Tuning an antibody Fv against a DUF5594 protein

The target is a DUF5594 domain-containing protein from Pseudomonadota, possibly one domain of a larger chain. The modelled site spans two helices and nearby loops and strands, mixing hydrophobic and charged side chains.

Target sequence: MSPDTARRFDTEFAPRIARAIADLLNHRAHTDVVGYGGHGHPTQVRIVAPHAEHVRGYAHPLNLALTWNTDEIERLMEADGAARFERYLAALPRKLAAWENARGVDFGSRTQADALVLLGGLDFEA

Starting Fv: VH: QVQLVQSGAEVKKPGASVKVSCKASGYTFTKFYMHWVRQAPGQGLEWMGYINPKSGEAKYNEKFRGKATMTSDTSASTAYMELSSLRSDDTAVYYCARAMIFIGGFSYWGQGTTVTVSS VL: DIVMTQSPSTLSASVGDRVTITCKASQDISNELAWYQQKPGKAPKLLISDATRLQSGVPSRFSGSGSGTEFTLTISSLQPDDFATYFCQQDYSTPYTFGQGTKLEIK

Predicted starting complex, target first:
């Protein structure tokens, strides 16, 4: 992925994802973008709530990171990418709910044994 | 698949106590609060409180403080609610329920435990 | 405590009718309102969260609207499976509170 593609994702797309999730959680969690460059990992949208009672009874401090497949990020730069992203954003609440439901799963069962829950390899399908 | 399976119906005399259980499966028990909701016969729903099963800390609706005691056993993936000094107006169905992070309200409910308090 | 008031208490309707149930909060609760369906002897089932967000597996004839203090649940074309009691619930602040319920009966 080129530096320009990474910069555009970090400035034009990822912040809108972070905002949509913050809105979905009624601003009871802080969301942020941790950009690709200089961090040693793909761009992350981080979702953080230090007190569980602020986020619908999740019993641990919420500490999530979402990352997307590099090829999917590159496809956003193509002519139809903006329209595809708008459909993705509109579907995002349903996709997050479905993901949380999919195994009867809490987020801890999908990650390594650390405080950060990582959901990686995401696409931009609606 | 998330399941909440509650203990069976109870019949008690006034002044006794009862302990209702709610066994969770299909998720990591310690990651989510367990809520308790009651429904008196022919009536609406009342939120009683929740327990954090990791820490053991509970938050009560003030209406039920001193009446209800919420506990959990993490090794058994089971939440408990004990009602003390039972009176006839404690007769109700008692539900355990669990929320989700990205969905408001309660997505998962136990089948309910009927507690009947009669002379 | 936030008082949730539903209307009507009982609603009689025929299959195919459009029905609307109203829930009023005693203070502004933003969009933090859920709707449940409950059938006799069963636990409540979550239909709608955050006033408008239809839950997975709930038929699209169910919809929710409103914000602030007034909210509605609409069933666009009533089906036999829809005869139940419906509750609204605020999850804005503890203690979480429910409306008194609306019993939907078949004519």
């Amino acid at each position: 992925m080129s530096p320009d593609t990474a910069r555009r994702f970090d400035t034009e797309f990822a912040p809108r994802i972070a905002r949509a999730i913050a809105d979905l959680l009624n601003h009871r969690a802080h969301t942020d973008v941790v950009g690709y460059g200089g961090h040693g990992h793909p761009t992350q949208v981080r979702i953080v709530a230090p007190h569980a009672e602020h986020v619908r009874g999740y019993a641990h401090p919420l500490n999530l990171a979402l990352t997307w497949n590099t090829d999917e990020i590159e496809r956003l730069m193509e002519a139809d990418g903006a329209a595809r992203f708008e459909r993705y954003l509109a579907a995002l609440p349903r996709k997050l709910a479905a993901w949380e439901n999919a195994r009867g799963v809490d987020f801890g069962s999908r990650t390594q044994a650390d405080a950060l829950v990582l959901l990686g390899g995401l696409d931009f399908e609606a | 698949q998330v399941q909440l399976v509650q203990s069976g119906a109870e019949v008690k005399k006034p002044g006794a106590s009862v302990k209702v259980s709610c066994k969770a499966s299909g998720y990591t028990f310690t990651k989510f609060y367990m809520h308790w909701v009651r429904q008196a016969p022919g009536q609406g729903l009342e939120w009683m409180g929740y327990i954090n099963p990791k820490s053991g800390e509970a938050k009560y609706n003030e209406k039920f403080r001193g009446k209800a005691t919420m506990t959990s056993d993490t090794s058994a993936s089971t939440a408990y609610m004990e009602l003390s000094s039972l009176r006839s107006d404690d007769t109700a169905v008692y539900y355990c329920a669990r929320a989700m992070i990205f969905i408001g309200g309660f997505s998962y409910w136990g089948q309910g435990t009927t507690v009947t308090v009669s002379s | 405590d936030i008082v949730m008031t539903q209307s009507p208490s009982t609603l009689s309707a025929s299959v195919g009718d459009r029905v609307t149930i109203t829930c009023k909060a005693s203070q502004d609760i933003s969009n933090e309102l859920a709707w449940y369906q409950q059938k006799p002897g069963k636990a409540p089932k979550l239909l709608i969260s955050d006033a408008t967000r239809l839950q997975s597996g709930v038929p699209s004839r169910f919809s929710g609207s409103g914000s602030g203090t007034e909210f509605t649940l609409t069933i666009s074309s009533l089906q036999p499976d829809d005869f139940a009691t419906y509750f609204c619930q605020q999850d804005y602040s503890t203690p979480y509170t429910f409306g008194q319920g609306t019993k939907l009966e078949i004519k």

All structures and binding effects here are predicted by a model, and none is an experimental result. H: and L: mark the antibody's heavy and light chains, and unprefixed residues belong to the target. Numbering is sequential along each chain, rather than by an antibody scheme. Each design is compared with the parent sequence, meaning the best so far.

The first design changes H:asparagine 52 to threonine and H:isoleucine 101 to leucine. H:Asn52 in CDR-H2 hydrogen bonds to the Ala59 backbone, while H:Ile101 in CDR-H3 lies against Tyr58, Leu62, Glu100 and Phe107. The pair is computed to be strongly unfavorable. No reliable binding mode emerges, so neither substitution can be singled out.

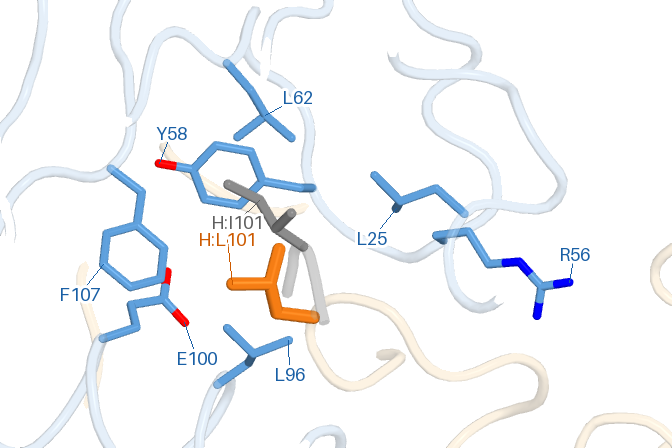
H:isoleucine 101 to leucine near Tyr58, Leu62 and Glu100, with the old side chain gray, the new one orange and target residues blue. Each close-up shows one of several predicted models, with close polar atoms joined by dashes; the text goes by what most predictions agree on, which may be fewer bonds.

The next design combines H:isoleucine 101 to leucine with H:glycine 104 to glutamine, replacing a CDR-H3 glycine that grazes Arg56. The computed effect is neutral. H:Leu101 contacts Leu25, Tyr58 and Leu62, and H:Gln104 rests on Arg56. Leucine seems tolerated, which casts suspicion on H:Thr52 in the previous design.

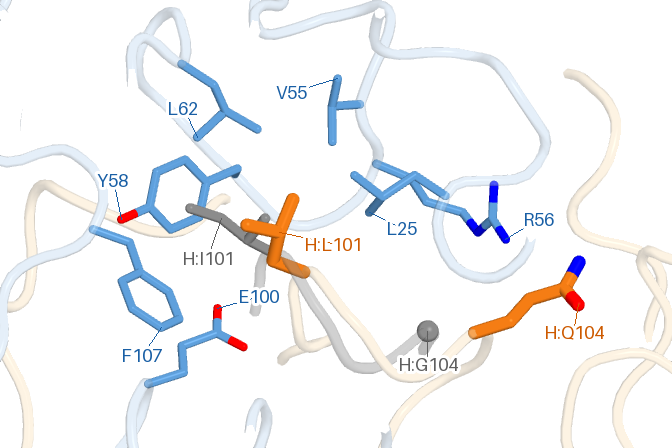
H:isoleucine 101 to leucine and H:glycine 104 to glutamine, near Leu25, Arg56 and Tyr58.

Changing H:tyrosine 33 to glutamate and H:methionine 100 to glycine replaces a CDR-H1 contact with Glu53 and Ala59 and a CDR-H3 contact with Glu100. This is computed to be unfavorable. H:Glu33 keeps the backbone hydrogen bond to Gly57, but H:Gly100 only brushes Arg56, and H:Phe102 leaves Leu24. Reduced packing is a likely cause.

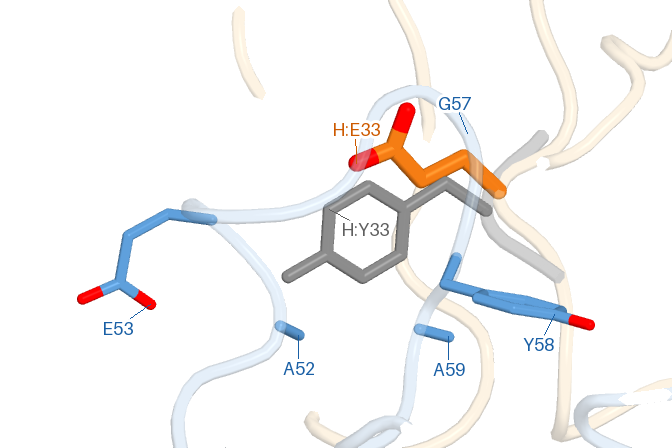
H:tyrosine 33 to glutamate, near Glu53, Gly57 and Ala59.

Another design changes H:tyrosine 33 to isoleucine, H:isoleucine 101 to leucine and H:isoleucine 103 to leucine, the last replacing a contact with Ala97. The set is computed to be favorable and becomes the parent sequence. In a shifted pose, H:Ile33 meets His54 and Gly57, H:Leu101 meets Tyr58, Trp99, Glu100 and Phe107, and H:Leu103 spans Leu24 and Ala97. H:Arg98 gains a salt bridge to Glu100. The reshaped hydrophobic side chains may collectively seat the loops better.

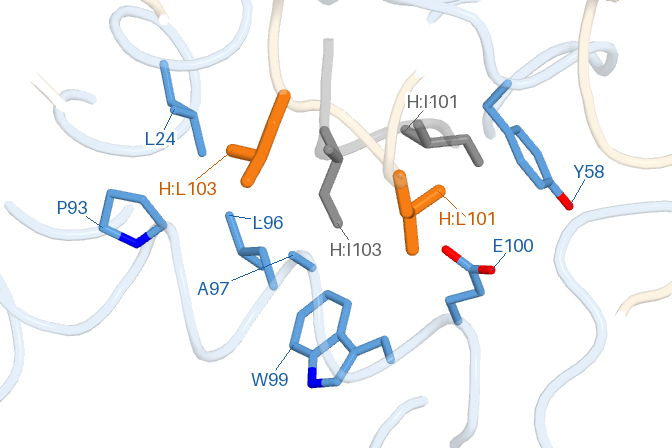
H:isoleucine 101 to leucine and H:isoleucine 103 to leucine, near Leu24, Tyr58 and Ala97.

On this parent sequence come H:leucine 101 to tryptophan, beside Tyr58, and L:serine 30 to histidine, where CDR-L1 skims Asn26. The result is computed to be unfavorable. The indole reaches Leu25, Leu64 and Leu96, but H:Phe102 loses Tyr58 and Leu62, and L:His30 makes no lasting contact. The larger ring may gain its packing at its neighbor's expense.

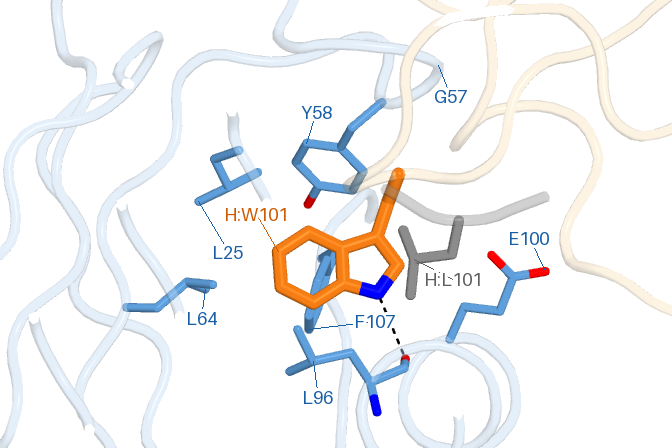
H:leucine 101 to tryptophan, near Leu25, Tyr58 and Leu96.

Next, H:leucine 101 to threonine accompanies L:tyrosine 96 to lysine, replacing a CDR-L3 residue in faint contact with His54. This too is computed to be unfavorable. H:Thr101 makes a backbone hydrogen bond to Glu100 but packs only against Tyr58, and L:Lys96 finds no stable partner. Threonine is probably too small and polar for this patch, though the lysine may contribute.

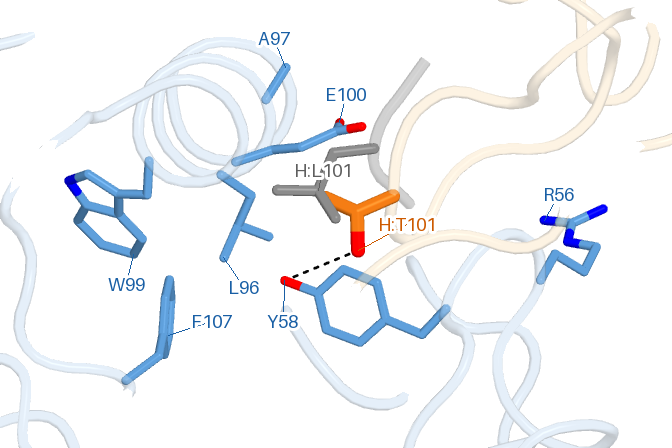
H:leucine 101 to threonine, near Tyr58, Trp99 and Phe107.

A further design changes H:serine 55 to glycine, H:phenylalanine 102 to proline and L:tyrosine 92 to asparagine. H:Ser55 has no regular contact, H:Phe102 sits against Leu25, Tyr58 and Leu62, and the L:Tyr92 backbone hydrogen bonds to Arg28. Together they are computed to be strongly unfavorable, with no dependable pose. Proline removes both an aromatic ring and a backbone NH, making it the leading suspect.

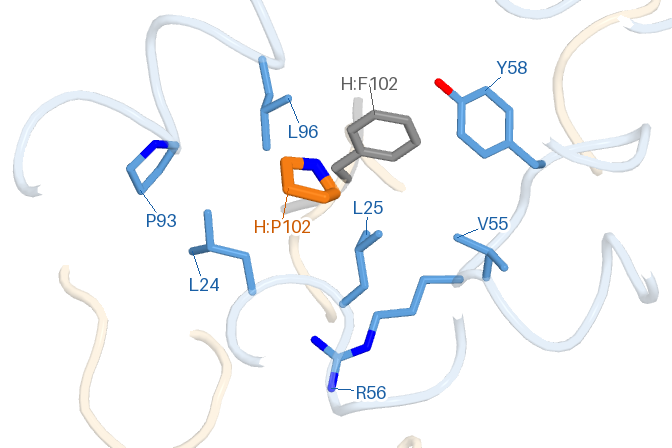
H:phenylalanine 102 to proline, near Leu25, Tyr58 and Leu96.

H:Asn52 now hydrogen bonds to the Glu53 and Ala59 backbones, and L:Arg53 in CDR-L2 touches Pro93. Changing H:asparagine 52 to isoleucine and L:arginine 53 to aspartate is computed to be strongly unfavorable. The complex cannot be placed with confidence. Isoleucine's inability to form side-chain hydrogen bonds may matter, as may the charge reversal.

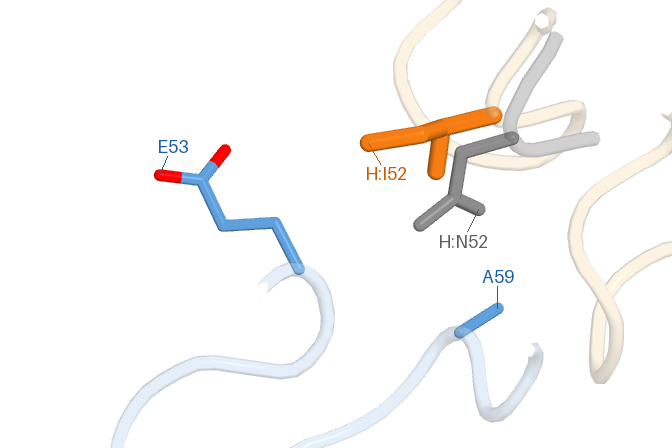
H:asparagine 52 to isoleucine, near Glu53 and Ala59.

H:asparagine 52 to threonine returns with L:serine 30 to aspartate and L:tyrosine 96 to lysine, the light-chain sites bordering Asn26 and His54. The combination is computed to be strongly unfavorable. H:Thr52 only grazes Ala59, and neither new light-chain residue engages steadily. Losing the asparagine's hydrogen bonds is again a plausible cause.

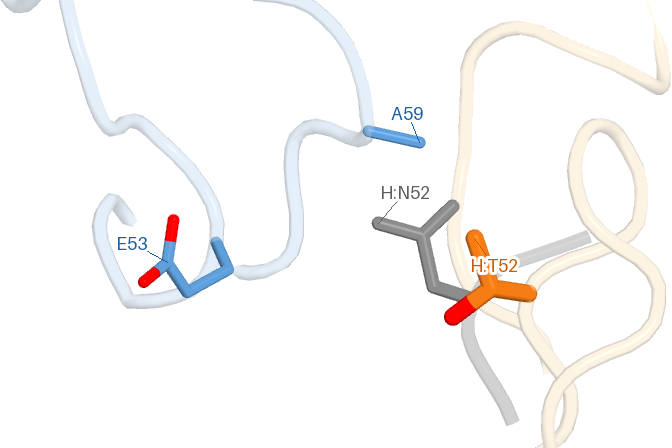
H:asparagine 52 to threonine, near Glu53 and Ala59.

In CDR-H3, H:leucine 101 to aspartate and H:leucine 103 to glutamine replace side chains facing Tyr58, Trp99, Phe107, Leu24 and Ala97. They are computed to be strongly unfavorable and yield no trustworthy pose. Burying polar groups here is probably costly, especially a carboxylate beside Glu100.

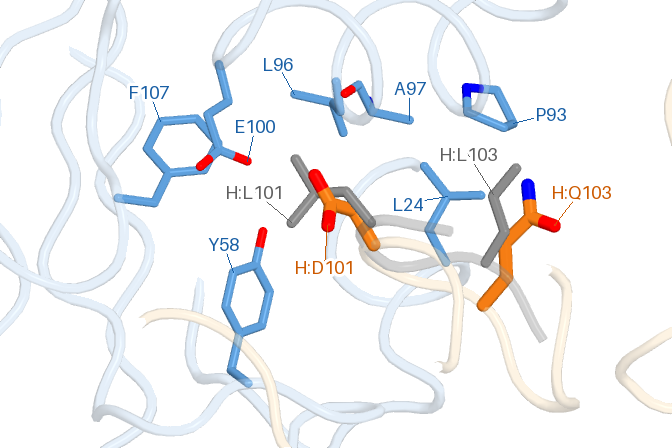
H:leucine 101 to aspartate and H:leucine 103 to glutamine, near Leu24, Tyr58 and Glu100.

The next design changes H:isoleucine 33 to glutamate, H:arginine 98 to serine and L:aspartate 50 to alanine. The isoleucine contacts His54 and Gly57, while the other two form salt bridges with Glu100 and Arg56, respectively. It is computed to be unfavorable. The pose moves, and although H:Glu33 hydrogen bonds to Gly57, both bridges disappear, which likely outweighs that contact.

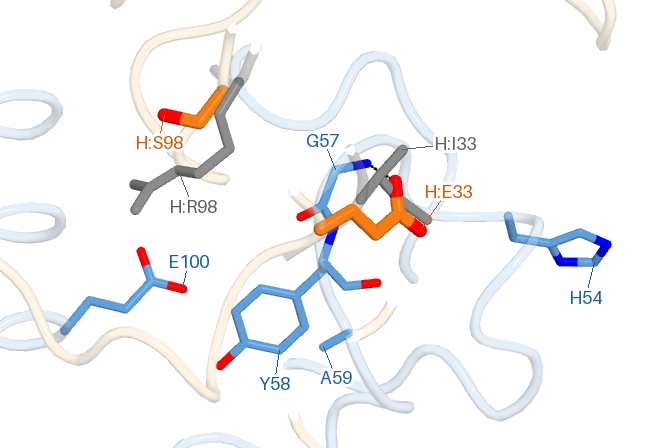
H:isoleucine 33 to glutamate and H:arginine 98 to serine, near His54, Gly57 and Glu100.

H:lysine 54 to glutamate alters a CDR-H2 residue resting on His60, and its companion, H:serine 107 to glycine, alters a CDR-H3 residue with no persistent contact. This pair is computed to be strongly favorable and joins the parent sequence. H:Glu54 still rests on His60, and H:Gly107 stays unengaged. Elsewhere, H:Val2, H:Tyr27 and H:Arg98 gain contacts with Asn101. The local contacts do not explain the gain; glutamate may suit the histidine better, or glycine may let CDR-H3 settle differently.

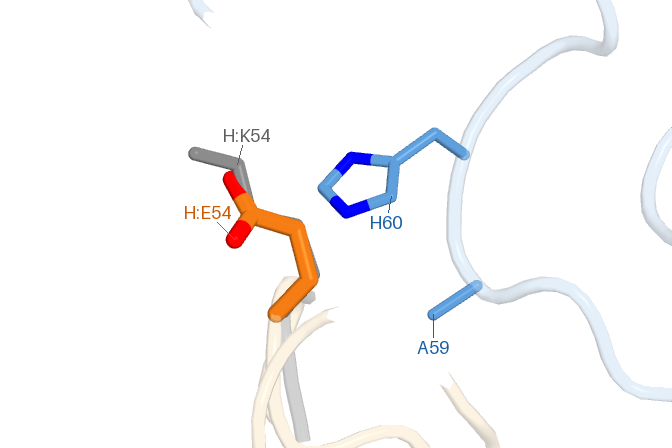
H:lysine 54 to glutamate near Ala59 and His60, with the old binder overlaid on the new pose.

From there, a design changes H:lysine 31 to leucine, H:arginine 98 to tyrosine and H:glycine 104 to glutamate. H:Lys31 shares a backbone hydrogen bond with Ala59, H:Arg98 engages Glu100 and Asn101, and H:Gly104 skims Arg56. The outcome is computed to be strongly unfavorable. H:Leu31 keeps its backbone bond and H:Glu104 forms a salt bridge with Arg56, but the pose shifts and H:Tyr98 holds nothing steadily. The new bridge apparently cannot replace the arginine's network.

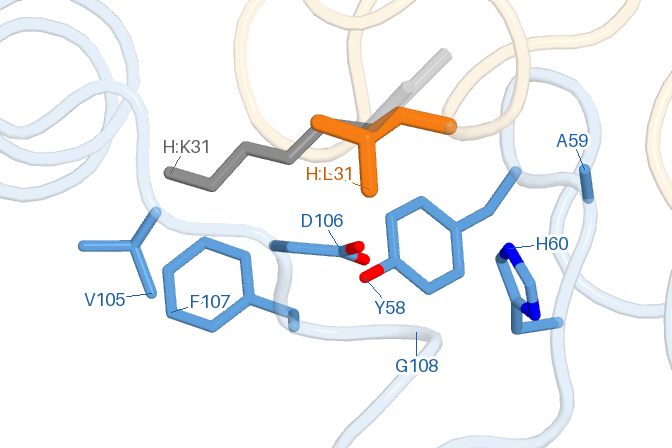
H:lysine 31 to leucine, near Ala59 and Asp106.

Another changes H:tyrosine 27 to isoleucine, H:phenylalanine 32 to tyrosine and L:arginine 53 to alanine. H:Tyr27 touches Asn101, H:Phe32 covers Gly57, Tyr58 and Glu100, and L:Arg53 now packs and hydrogen bonds at Leu24. The design is computed to be strongly unfavorable. H:Ile27 and L:Ala53 disengage, and H:Tyr32 retains only Tyr58, so the cost may be spread across all three sites.

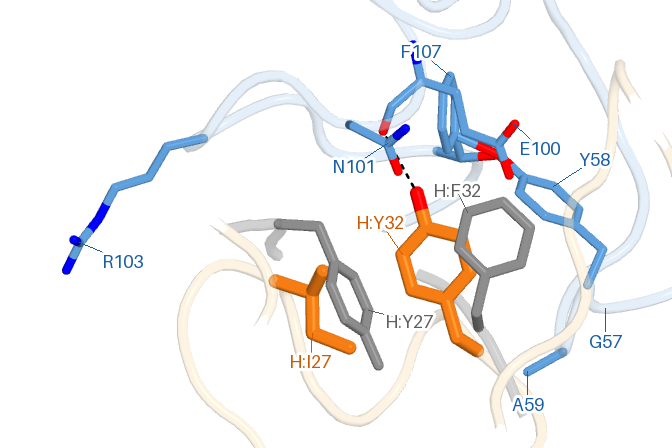
H:phenylalanine 32 to tyrosine and H:tyrosine 27 to isoleucine, near Tyr58, Glu100 and Asn101.

H:tyrosine 27 to histidine, at the Asn101 contact, is paired with L:glutamate 32 to leucine, at a salt bridge with Arg28. The computed effect is about neutral, so the parent sequence stays. H:His27 still meets Asn101, and L:Leu32 lies against Asn26 and Arg28. That packing, plus new contacts between H:Tyr50 and His54, may offset the lost bridge.

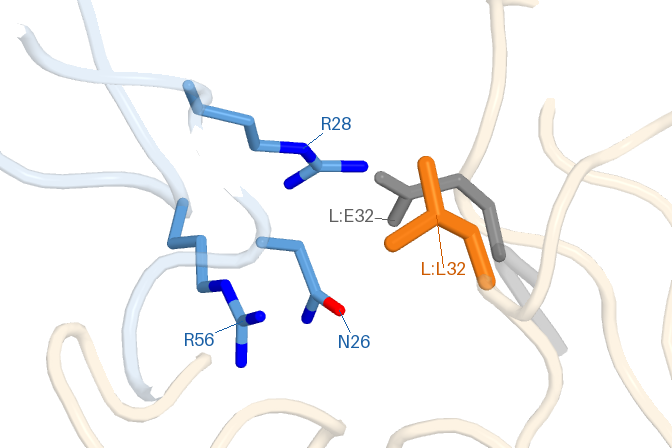
L:glutamate 32 to leucine, near Asn26 and Arg28.

Next come H:threonine 28 to asparagine, H:leucine 101 to isoleucine and H:phenylalanine 102 to isoleucine. H:Thr28 brushes Ala102 and Arg103, H:Leu101 now contacts Leu25, Val55, Tyr58 and Leu62, and H:Phe102 reaches Leu25, Ile47, Leu64, Leu96 and Glu100. The set is computed to be strongly unfavorable. H:Asn28 remains peripheral and the backbone bonds survive, but H:Ile101 packs only against Tyr58, and H:Ile102 trades Leu25, Ile47 and Leu64 for Leu24, Ala97 and Phe107. Two adjacent beta-branched residues probably fill this pocket less deeply.

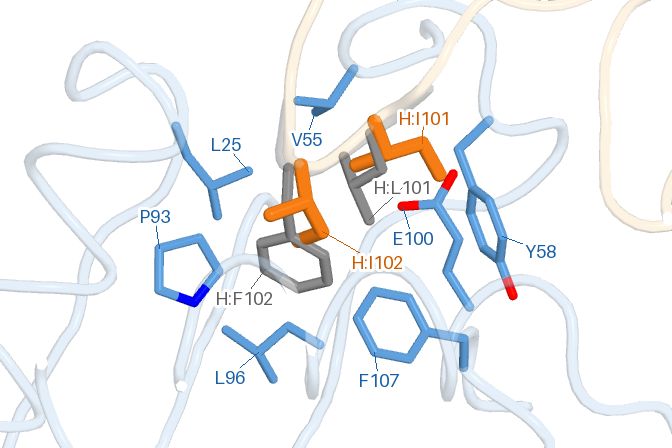
H:phenylalanine 102 to isoleucine and H:leucine 101 to isoleucine, near Leu25, Tyr58 and Leu96.

The best design overall carries H:Ile33, H:Glu54, H:Leu101, H:Leu103 and H:Gly107. It is computed to be strongly favorable relative to the start, with a confidently predicted interface.

Final Fv: VH: QVQLVQSGAEVKKPGASVKVSCKASGYTFTKFIMHWVRQAPGQGLEWMGYINPESGEAKYNEKFRGKATMTSDTSASTAYMELSSLRSDDTAVYYCARAMLFLGGFGYWGQGTTVTVSS VL: DIVMTQSPSTLSASVGDRVTITCKASQDISNELAWYQQKPGKAPKLLISDATRLQSGVPSRFSGSGSGTEFTLTISSLQPDDFATYFCQQDYSTPYTFGQGTKLEIK

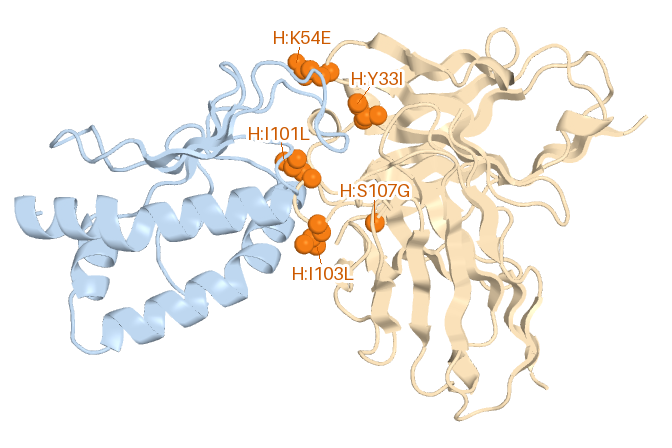
The final complex, with the target pale blue, the binder pale orange and side chains that differ from the start as orange spheres.

The predictions favor a hydrophobic CDR-H3 tip: H:Leu101 against Tyr58 and Leu62, H:Phe102 reaching Ile47 and Leu64, and H:Leu103 over Pro93 and Ala97. Along the loop from His54 to His60, they favor nonpolar H:Phe32 and H:Ile33, the hydrogen-bonding amide of H:Asn52, and H:Glu54 when accompanied by H:Gly107 in CDR-H3. Around that core, H:Arg98 pairs with Glu100, L:Asp50 pairs with Arg56, L:Arg53 holds Leu24, and a ring such as H:Tyr27 meets Asn101.

They disfavor polar residues, proline or oversized side chains at the tip, glutamate in place of H:Ile33, and replacing H:Asn52, H:Arg98 or L:Arg53. Because every design combines substitutions, these preferences at individual positions remain inferences.